Side-chain swaps in a minibinder against guanylate kinase

The target is a guanylate kinase from Lactobacillaceae, the enzyme that phosphorylates GMP to GDP. The site lies in its C-terminal portion and spans several helices, strands and connecting loops. A 91-residue minibinder meets it with an N-terminal loop and two helices.

Target sequence: MVEKQLLVITGATGSGKTTVSHWLTEMYQIPQVVTHTTRPKRHNEVDGVDYYFETESSLAQKHLIESVTYSGYHYGSSHEALELAWAKSPLISLVVDTKGAQTYLETFGKQVTVLFLTVSEATALISRLEKRNDSPEAIQKRLASAEFKRDLMVSGPLHDQAQIIVNDDWQETQKTLTTIIEQLRQ

Starting binder sequence: MPSSLLSPSDLRRLQIRLLRQILRFLKHLIKLSRYNPDDSDHDDDGDDSSSKTLRSAYLMFKRELRELLADDGDDDLSYEDFKDFDDDDDR

This is the structural model for those sequences.
């Protein structure tokens, strides 16, 4: 029986978390864990695919592993969602903030491999924030948030245990990811 | 080892560099928010929530950089970057 493993992907907004997660699914058939949010669904989003879109009541009924408030909404990942993903493959992936990544290390120990995505220049992150947020006020609010600072920096257990990936060059990042996945599957 | 992996010894140097770049960017934004060429009122003592938000972010990252530099003894550069609009003495 192959041991269940979880690849946790974290880092600041703009570091490439979604790109990595999608690539792992496309190239290695590594299922993404679907997480929960109380944020309203956007027009282009699909319930059960992008998130499980919850009410406060339905979220309270989940067996959450970690949860966080971000921009006024609750987010969390659940044991139920992990088991659904592990039913598909012994290696699964999760995108989560750095606080959640620390909780996963503490809860699951050696079953978890944390990838912390960063960049070598702050201009890469700032440029992406500008493209995602059309309003100067939204960009300023994001830069001022404790969440942005927290996810930009690696501290505590993550400092020593996460694999730090500098996602400046997508082709080089792909090579690094390939090496990591091959090692995990041995 | 793959070239995009960063060693722990290099991580601290990277984090210091990123913090300095973010602080320079925030300082630039704070100066721009105080200079509105379409604004005829130059008495800017009033309640500018955007400038207060940016200043709060600036101080937050400044504290983080000071903590990282305290292990390296490179505190003087951090002080010079902030002195134009920050008179706060934490000592």
């Amino acid at each position: 029986m192959v041991e269940k493993q979880l690849l946790v992907i974290t880092g600041a907004t703009g570091s490439g978390k979604t790109t990595v997660s999608h690539w792992l699914t496309e190239m290695y058939q590594i299922p993404q864990v679907v997480t929960h949010t109380t944020r309203p669904k956007r027009h282009n989003e699909v319930d059960g695919v992008d998130y499980y879109f919850e009410t406060e009541s339905s979220l309270a009924q989940k067996h959450l592993i970690e949860s966080v408030t971000y921009s006024g909404y609750h987010y969390g990942s659940s044991h139920e969602a992990l088991e659904l993903a592990w039913a598909k493959s012994p290696l699964i992936s999760l995108v989560v903030d750095t606080k959640g990544a620390q909780t996963y290390l503490e809860t699951f120990g050696k079953q978890v491999t944390v990838l912390f995505l960063t960049v070598s220049e702050a201009t890469a992150l700032i440029s992406r924030l500008e493209k995602r947020n059309d309003s100067p006020e939204a960009i300023q609010k994001r830069l001022a948030s404790a969440e942005f600072k927290r996810d930009l920096m690696v501290s505590g257990p993550l400092h020593d245990q996460a694999q730090i990936i500098v996602n400046d060059d997508w082709q080089e990042t792909q090579k690094t990811l390939t090496t990591i996945i091959e090692q995990l599957r041995q | 080892m793959p070239s995009s992996l960063l060693s722990p010894s290099d991580l601290r140097r990277l984090q210091i560099r990123l913090l300095r770049q973010i602080l320079r960017f925030l300082k630039h934004l704070i100066k721009l928010s105080r200079y509105n060429p379409d604004d005829s009122d130059h008495d800017d003592d009033g309640d500018d929530s955007s400038s207060k938000t940016l200043r709060s972010a600036y101080l937050m990252f400044k504290r983080e950089l000071r903590e990282l530099l305290a292990d390296d003894g490179d505190d003087d550069l951090s002080y010079e970057d902030f002195k134009d609009f920050d008179d706060d003495d934490d000592r």

All structures and outcomes here come from computational prediction, not from measurement. Each mutant is built on, and compared with, the best design so far, called the incumbent. Residues numbered above 100 belong to the target, and all others to the binder.

1. The binder bearing phenylalanine in place of Leu29 is predicted to underperform the incumbent by a wide margin. Leu29, in the first helix, only grazes target Leu143, and the mutant cannot be placed with confidence. The ring may be too bulky among its present neighbours, though so faint a contact does little to explain the loss.

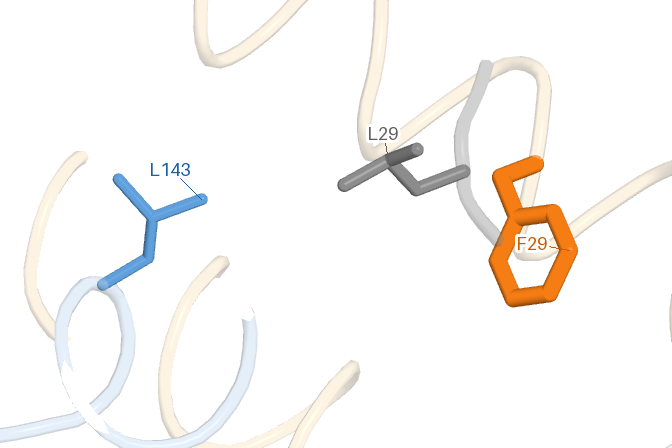
Phenylalanine (orange) in place of Leu29 (gray), overlaid on the incumbent's pose near Leu143, with target residues in blue. The close-ups each come from a single predicted structure, whose polar contacts are dashed; the text goes by what most predictions agree on, which may be fewer bonds.

2. With asparagine in place of Ser4, the complex is likely tighter than the incumbent's. This loop residue already pairs backbone to backbone with target Val166, packs on Glu172 and hydrogen-bonds to Thr176. Asparagine keeps these contacts and adds packing on Val166 and hydrogen bonds to the Val166 backbone and Thr173. Its longer amide side chain appears to bridge the target's strand and helix. The mutant becomes the incumbent.

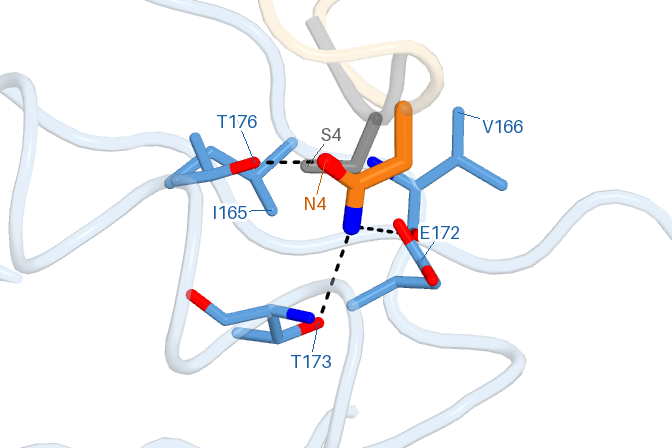
Asparagine in place of Ser4, with target Val166, Glu172, Thr173 and Thr176.

3. Isoleucine in place of Asn4, glutamine in place of Arg17 and arginine in place of Glu64 together weaken predicted binding greatly. No reliable pose emerges. Isoleucine cannot make the side-chain hydrogen bonds of Asn4, and glutamine lacks the charge with which Arg17 pairs with target Glu121. Glu64 only brushes Met153, but reversing its charge near Lys149 may also matter. No single swap can be blamed.

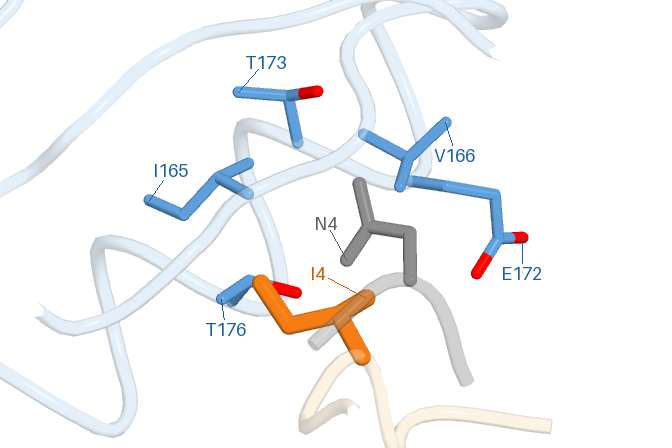
Isoleucine in place of Asn4, overlaid on the incumbent's pose beside target Val166, Glu172, Thr173 and Thr176.

4. In silico, arginine in place of Gln21 should sharply lower affinity for the target. From the first helix, Gln21 hydrogen-bonds to target Glu121 and the backbone of Ala122, and packs on both. Arginine retains only the Ala122 packing, while Ile22 loses contact with Phe148. Although its charge complements Glu121, arginine seems too long to reproduce the amide's close fit.

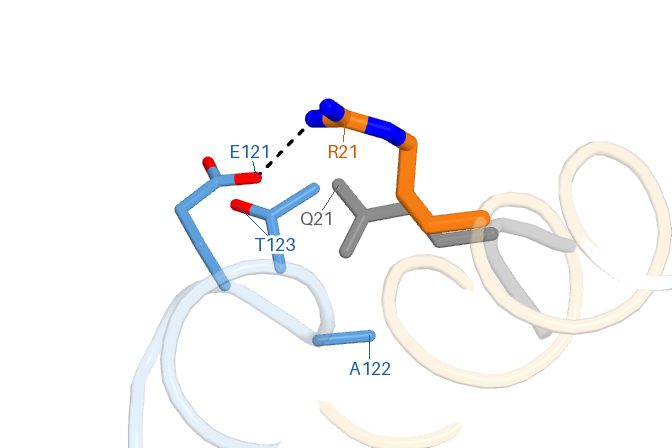
Arginine in place of Gln21, with target Glu121, Ala122 and Thr123.

5. Benchmarked against the incumbent, the mutant with tyrosine in place of Leu5, glutamate in place of Leu6 and phenylalanine in place of Leu54 ranks far lower for predicted binding. Its placement is uncertain. In the incumbent, Leu5 rests on target Gln163, Leu54 on Gln140, and Leu6 on Ile164 and Val166. Putting a charge against that last, hydrophobic pair is a plausible cause, but the two added rings may contribute.

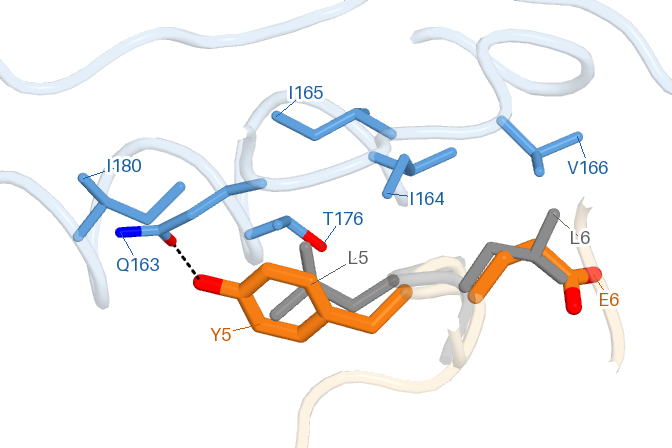
Tyrosine in place of Leu5 and glutamate in place of Leu6, with target Gln163 to Val166, Thr176 and Ile180.

6. Glutamine in place of Leu6 likely makes the binder much looser than the incumbent. Leu6 both packs on target Ile164 and Val166 and forms a backbone hydrogen bond with Ile164, whereas glutamine holds no stable contact. Leu5 takes over the packing, but Asn4 loses its hydrogen bonds to Val166 and Pro2 leaves Thr176. A hydrophobic side chain here apparently keeps the whole loop in register with the target strand.

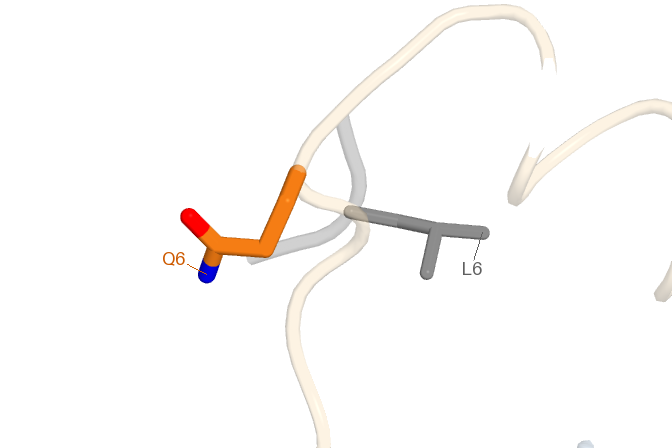
Glutamine in place of Leu6, with the earlier binder overlaid on the new pose and no target residue near enough to draw.

7. The binder bearing glutamate in place of Pro2, leucine in place of Arg17 and threonine in place of Phe25 is predicted to fall far short of the incumbent. It has no dependable pose. Pro2 had packed on target Thr176 and Thr179, and Phe25 on Ile126 and Leu143, and both replacements are more polar. Leucine can make neither the Glu121 salt bridge of Arg17 nor its hydrogen bond to the Ser120 backbone. These effects cannot be separated.

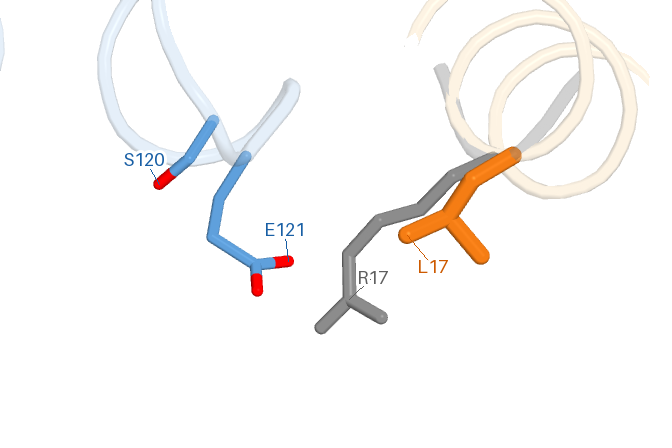
Leucine in place of Arg17, overlaid on the incumbent's pose near target Ser120 and Glu121.

8. With valine in place of Phe25 and tyrosine in place of Phe61, the complex is likely tighter than the incumbent's. Valine keeps target Ile126 but gives up Leu143. In the second helix, Tyr61 stays on Lys149, leaves Phe148 and hydrogen-bonds to the Leu143 backbone, presumably through its added hydroxyl. Met60 gains Ala146 and Glu64 gains Met153, while Ile22 loses Phe148. The smaller valine may make room for tyrosine, but the credit belongs to the pair, and both are carried forward.

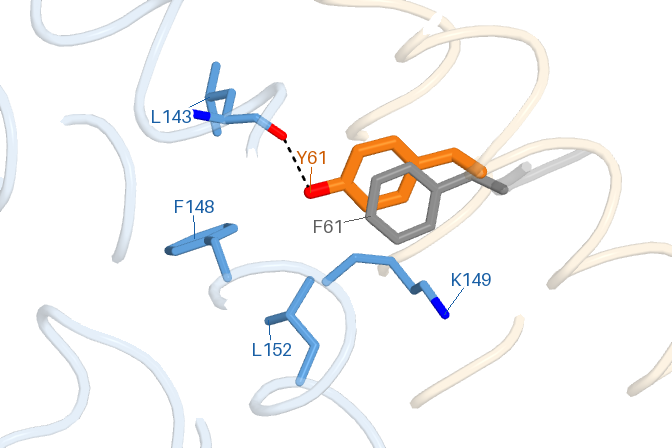
Tyrosine in place of Phe61, with target Leu143, Phe148, Lys149 and Leu152.

9. Glycine in place of Ala57 and glutamate in place of Leu68 have essentially no effect on predicted binding. Both second-helix positions lose contact: glycine scarcely reaches target Ala144, and glutamate drops a faint touch on Met153. The pose shifts, bringing Pro8 and Leu11 to His159 and Leu11 to Phe116, while Leu54 leaves Gln140 and Glu64 leaves Met153. Gains and losses may cancel, and the incumbent stays.

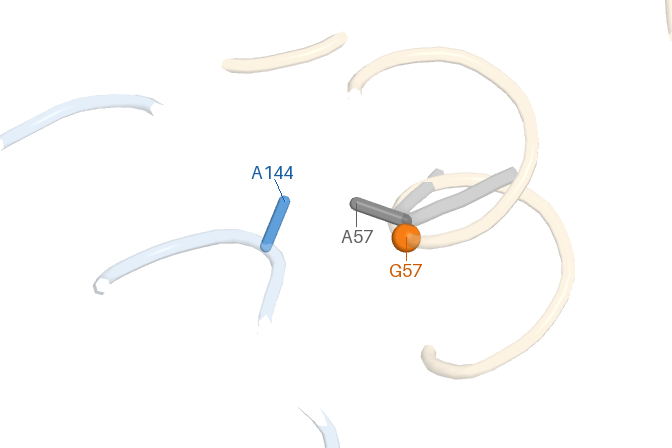
Glycine in place of Ala57, with target Ala144.

10. In silico, threonine in place of Ser7 and asparagine in place of Leu29 should not appreciably alter affinity. Loop position 7 has no lasting target contact either way. Leu29 now packs on target Gln140, as does asparagine, and Leu14 gains Val119. This polar neighbour seems not to require a hydrophobic partner. Neither swap is kept.

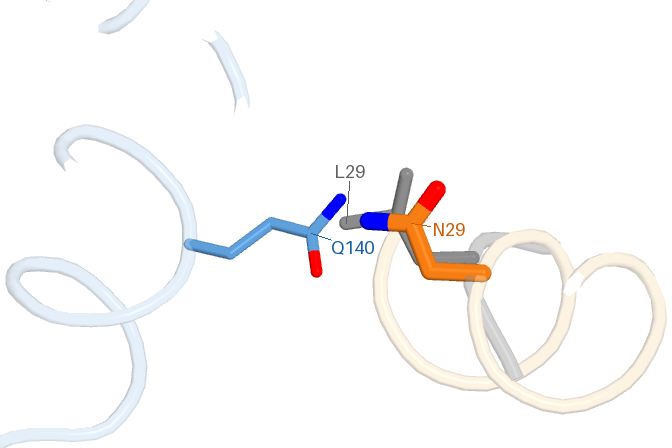
Asparagine in place of Leu29, with target Gln140.

11. Benchmarked against the incumbent, the mutant with isoleucine in place of Leu5 ranks about equally for predicted binding. Isoleucine keeps the packing on target Thr176 and loses Gln163, while Leu14 again picks up Val119. The exact shape of this hydrophobic side chain appears to matter little. Leucine remains.

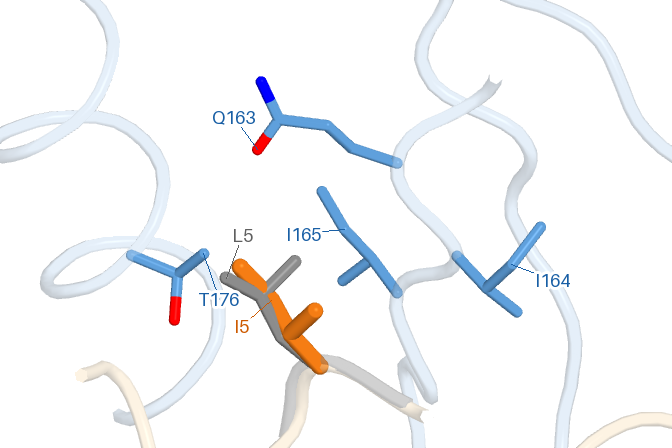
Isoleucine in place of Leu5, with target Gln163, Ile164, Ile165 and Thr176.

12. Aspartate in place of Arg12, asparagine in place of Gln15 and glycine in place of Ala57 likely make the binder tighter than the incumbent. Arg12, early in the first helix, has no stable partner, whereas aspartate accepts a hydrogen bond from target His159. Asn15 packs on Met153 as glutamine did. Pro8 and Leu11 engage His159 and Ile22 gains Leu143, while Gly57 recedes from Ala144 and Leu54 leaves Gln140. Mutant 9 shared Gly57 and the Pro8 and Leu11 gains without benefit, which points toward the first-helix swaps without isolating either. All three enter the incumbent.

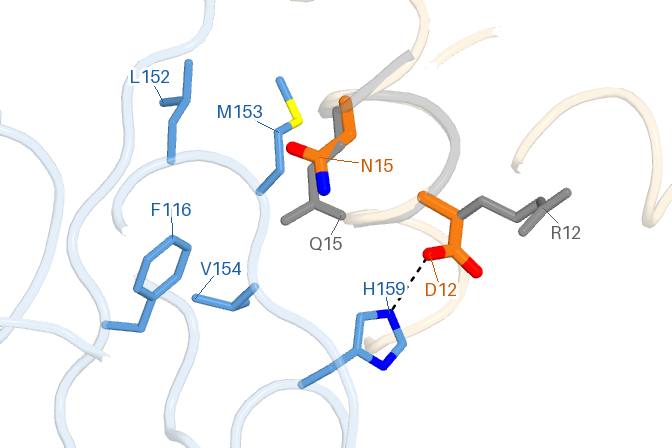
Aspartate in place of Arg12 and asparagine in place of Gln15, with target Phe116, Leu152 to Val154 and His159.

13. The binder bearing lysine in place of Ser3, methionine in place of Leu5 and lysine in place of Arg20 is predicted to perform much like the incumbent. The pose moves, but flexible, hydrophobic methionine preserves the packing on target Gln163 and Thr176. Position 3 loses only a marginal contact with Glu172, and position 20 has no steady partner before or after. The mutant is set aside.

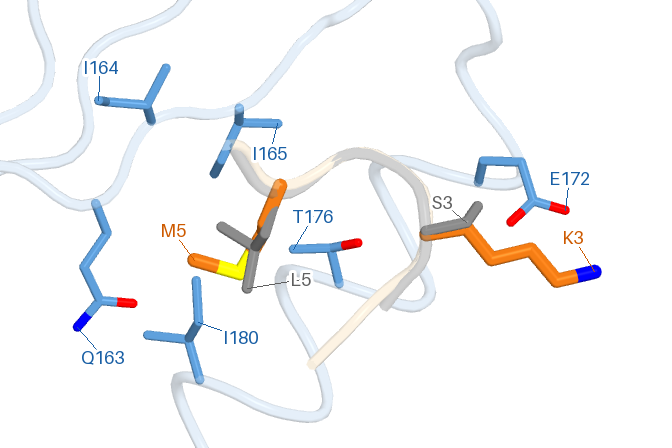
Lysine in place of Ser3 and methionine in place of Leu5, with target Gln163 to Ile165, Glu172, Thr176 and Ile180.

14. With arginine in place of Ser50 and lysine in place of Arg66, the complex is likely no different in strength from the incumbent's. Ser50, in the second helix, skims target Gln140. Arginine also reaches Glu137, but only faintly and without a salt bridge. Position 66 stays out of steady contact. Both seem peripheral, and the incumbent is retained.

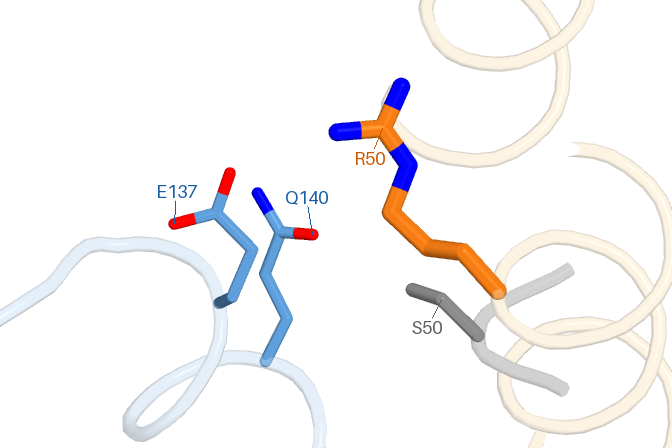
Arginine in place of Ser50, with target Glu137 and Gln140.

15. Tyrosine in place of Arg17 leaves predicted binding about unchanged. The salt bridge with target Glu121 gives way to a hydrogen bond and packing on the same residue. A long hydrogen-bond donor therefore seems sufficient here, even without positive charge. Arginine stays.

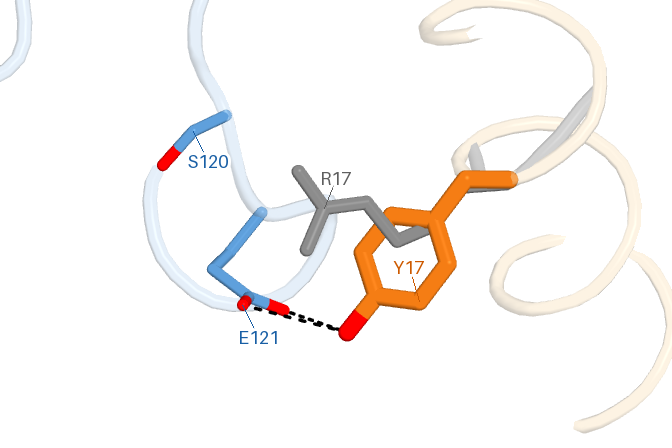
Tyrosine in place of Arg17, with target Ser120 and Glu121.

16. In silico, alanine in place of Arg63, lysine in place of Arg66 and leucine in place of Phe82 should leave affinity much as it is. None of these positions, two in the second helix and one in the third, touches the target consistently in either design, which probably explains the tolerance. None of the swaps is adopted.

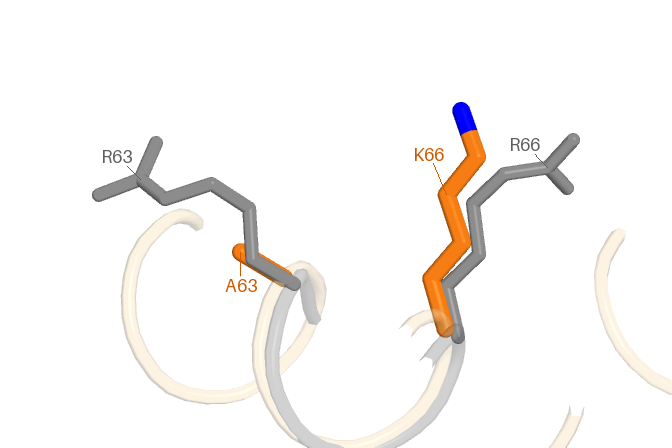
Alanine in place of Arg63 and lysine in place of Arg66, with no target residue near enough to draw.

17. Benchmarked against the incumbent, the mutant with asparagine in place of Leu29 and arginine in place of Ser50 ranks about level for predicted binding. Asn29 adds a hydrogen bond to its packing on target Gln140, Arg50 packs on Glu137, and Leu54 regains Gln140. These contacts bring no clear benefit, perhaps because water competes for polar groups at the interface rim. The incumbent stands.

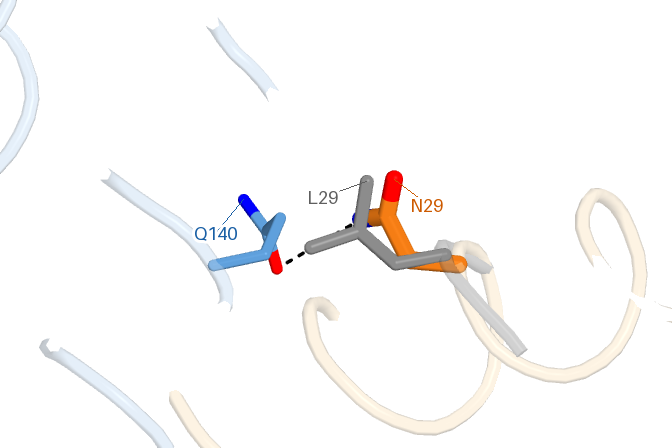
Asparagine in place of Leu29, with target Gln140.

18. Phenylalanine in place of Leu29 likely makes the binder neither tighter nor looser than the incumbent. The ring packs on target Gln140 as leucine does, and Leu54 recovers that contact too. The same swap was highly damaging in mutant 1, so its effect depends on context. Val25, one helical turn away, may leave room that Phe25 did not, although other positions have also changed. Leucine is retained.

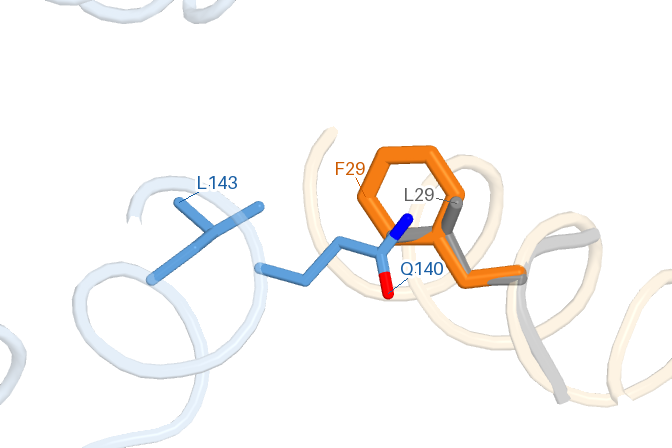
Phenylalanine in place of Leu29, with target Gln140 and Leu143.

The best design overall is mutant 12, which carries Asn4, Asp12, Asn15, Val25, Gly57 and Tyr61. It has a confidently modelled interface and is predicted to bind far better than the starting design.

Final binder sequence: MPSNLLSPSDLDRLNIRLLRQILRVLKHLIKLSRYNPDDSDHDDDGDDSSSKTLRSGYLMYKRELRELLADDGDDDLSYEDFKDFDDDDDR

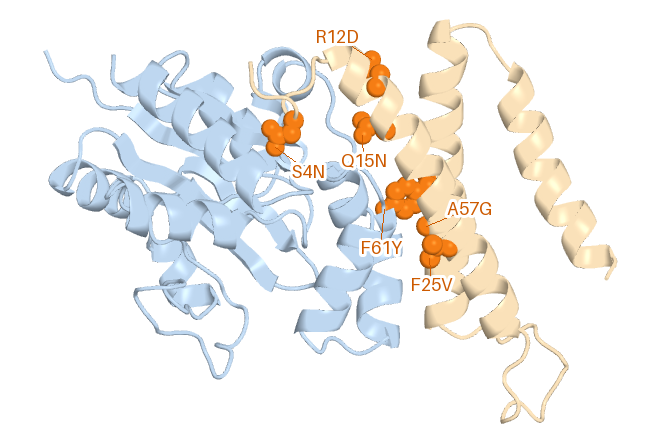
The whole final complex, with the target in pale blue, the binder in pale orange and side chains that differ from the start as orange spheres.

The predictions favor a binder whose N-terminal loop pairs with the target strand at Ile164 and Val166. That loop is best served by hydrophobic leucine at position 6 and by asparagine at position 4, which hydrogen-bonds to Val166, Thr173 and Thr176. Position 5 accepts leucine, isoleucine or methionine.

In the first helix, they favor glutamine at 21 against Glu121 and Ala122, with arginine or tyrosine at 17 also engaging Glu121. Leu11, Leu18, Leu19, Ile22 and Leu26 supply hydrophobic packing, though they were never varied. Asp12 beside His159 is favored as a set with Asn15 and Gly57. Val25 on Ile126 is favored together with Tyr61, which bonds to the Leu143 backbone and joins Met60 and Glu64 around Lys149.

The swaps to avoid are a polar residue at 6, arginine at 21 and, in the starting context, phenylalanine at 29. Once the other gains are in place, further contacts with Glu137 and Gln140 offer little predicted benefit, as do the swaps tried at positions that stay clear of the target.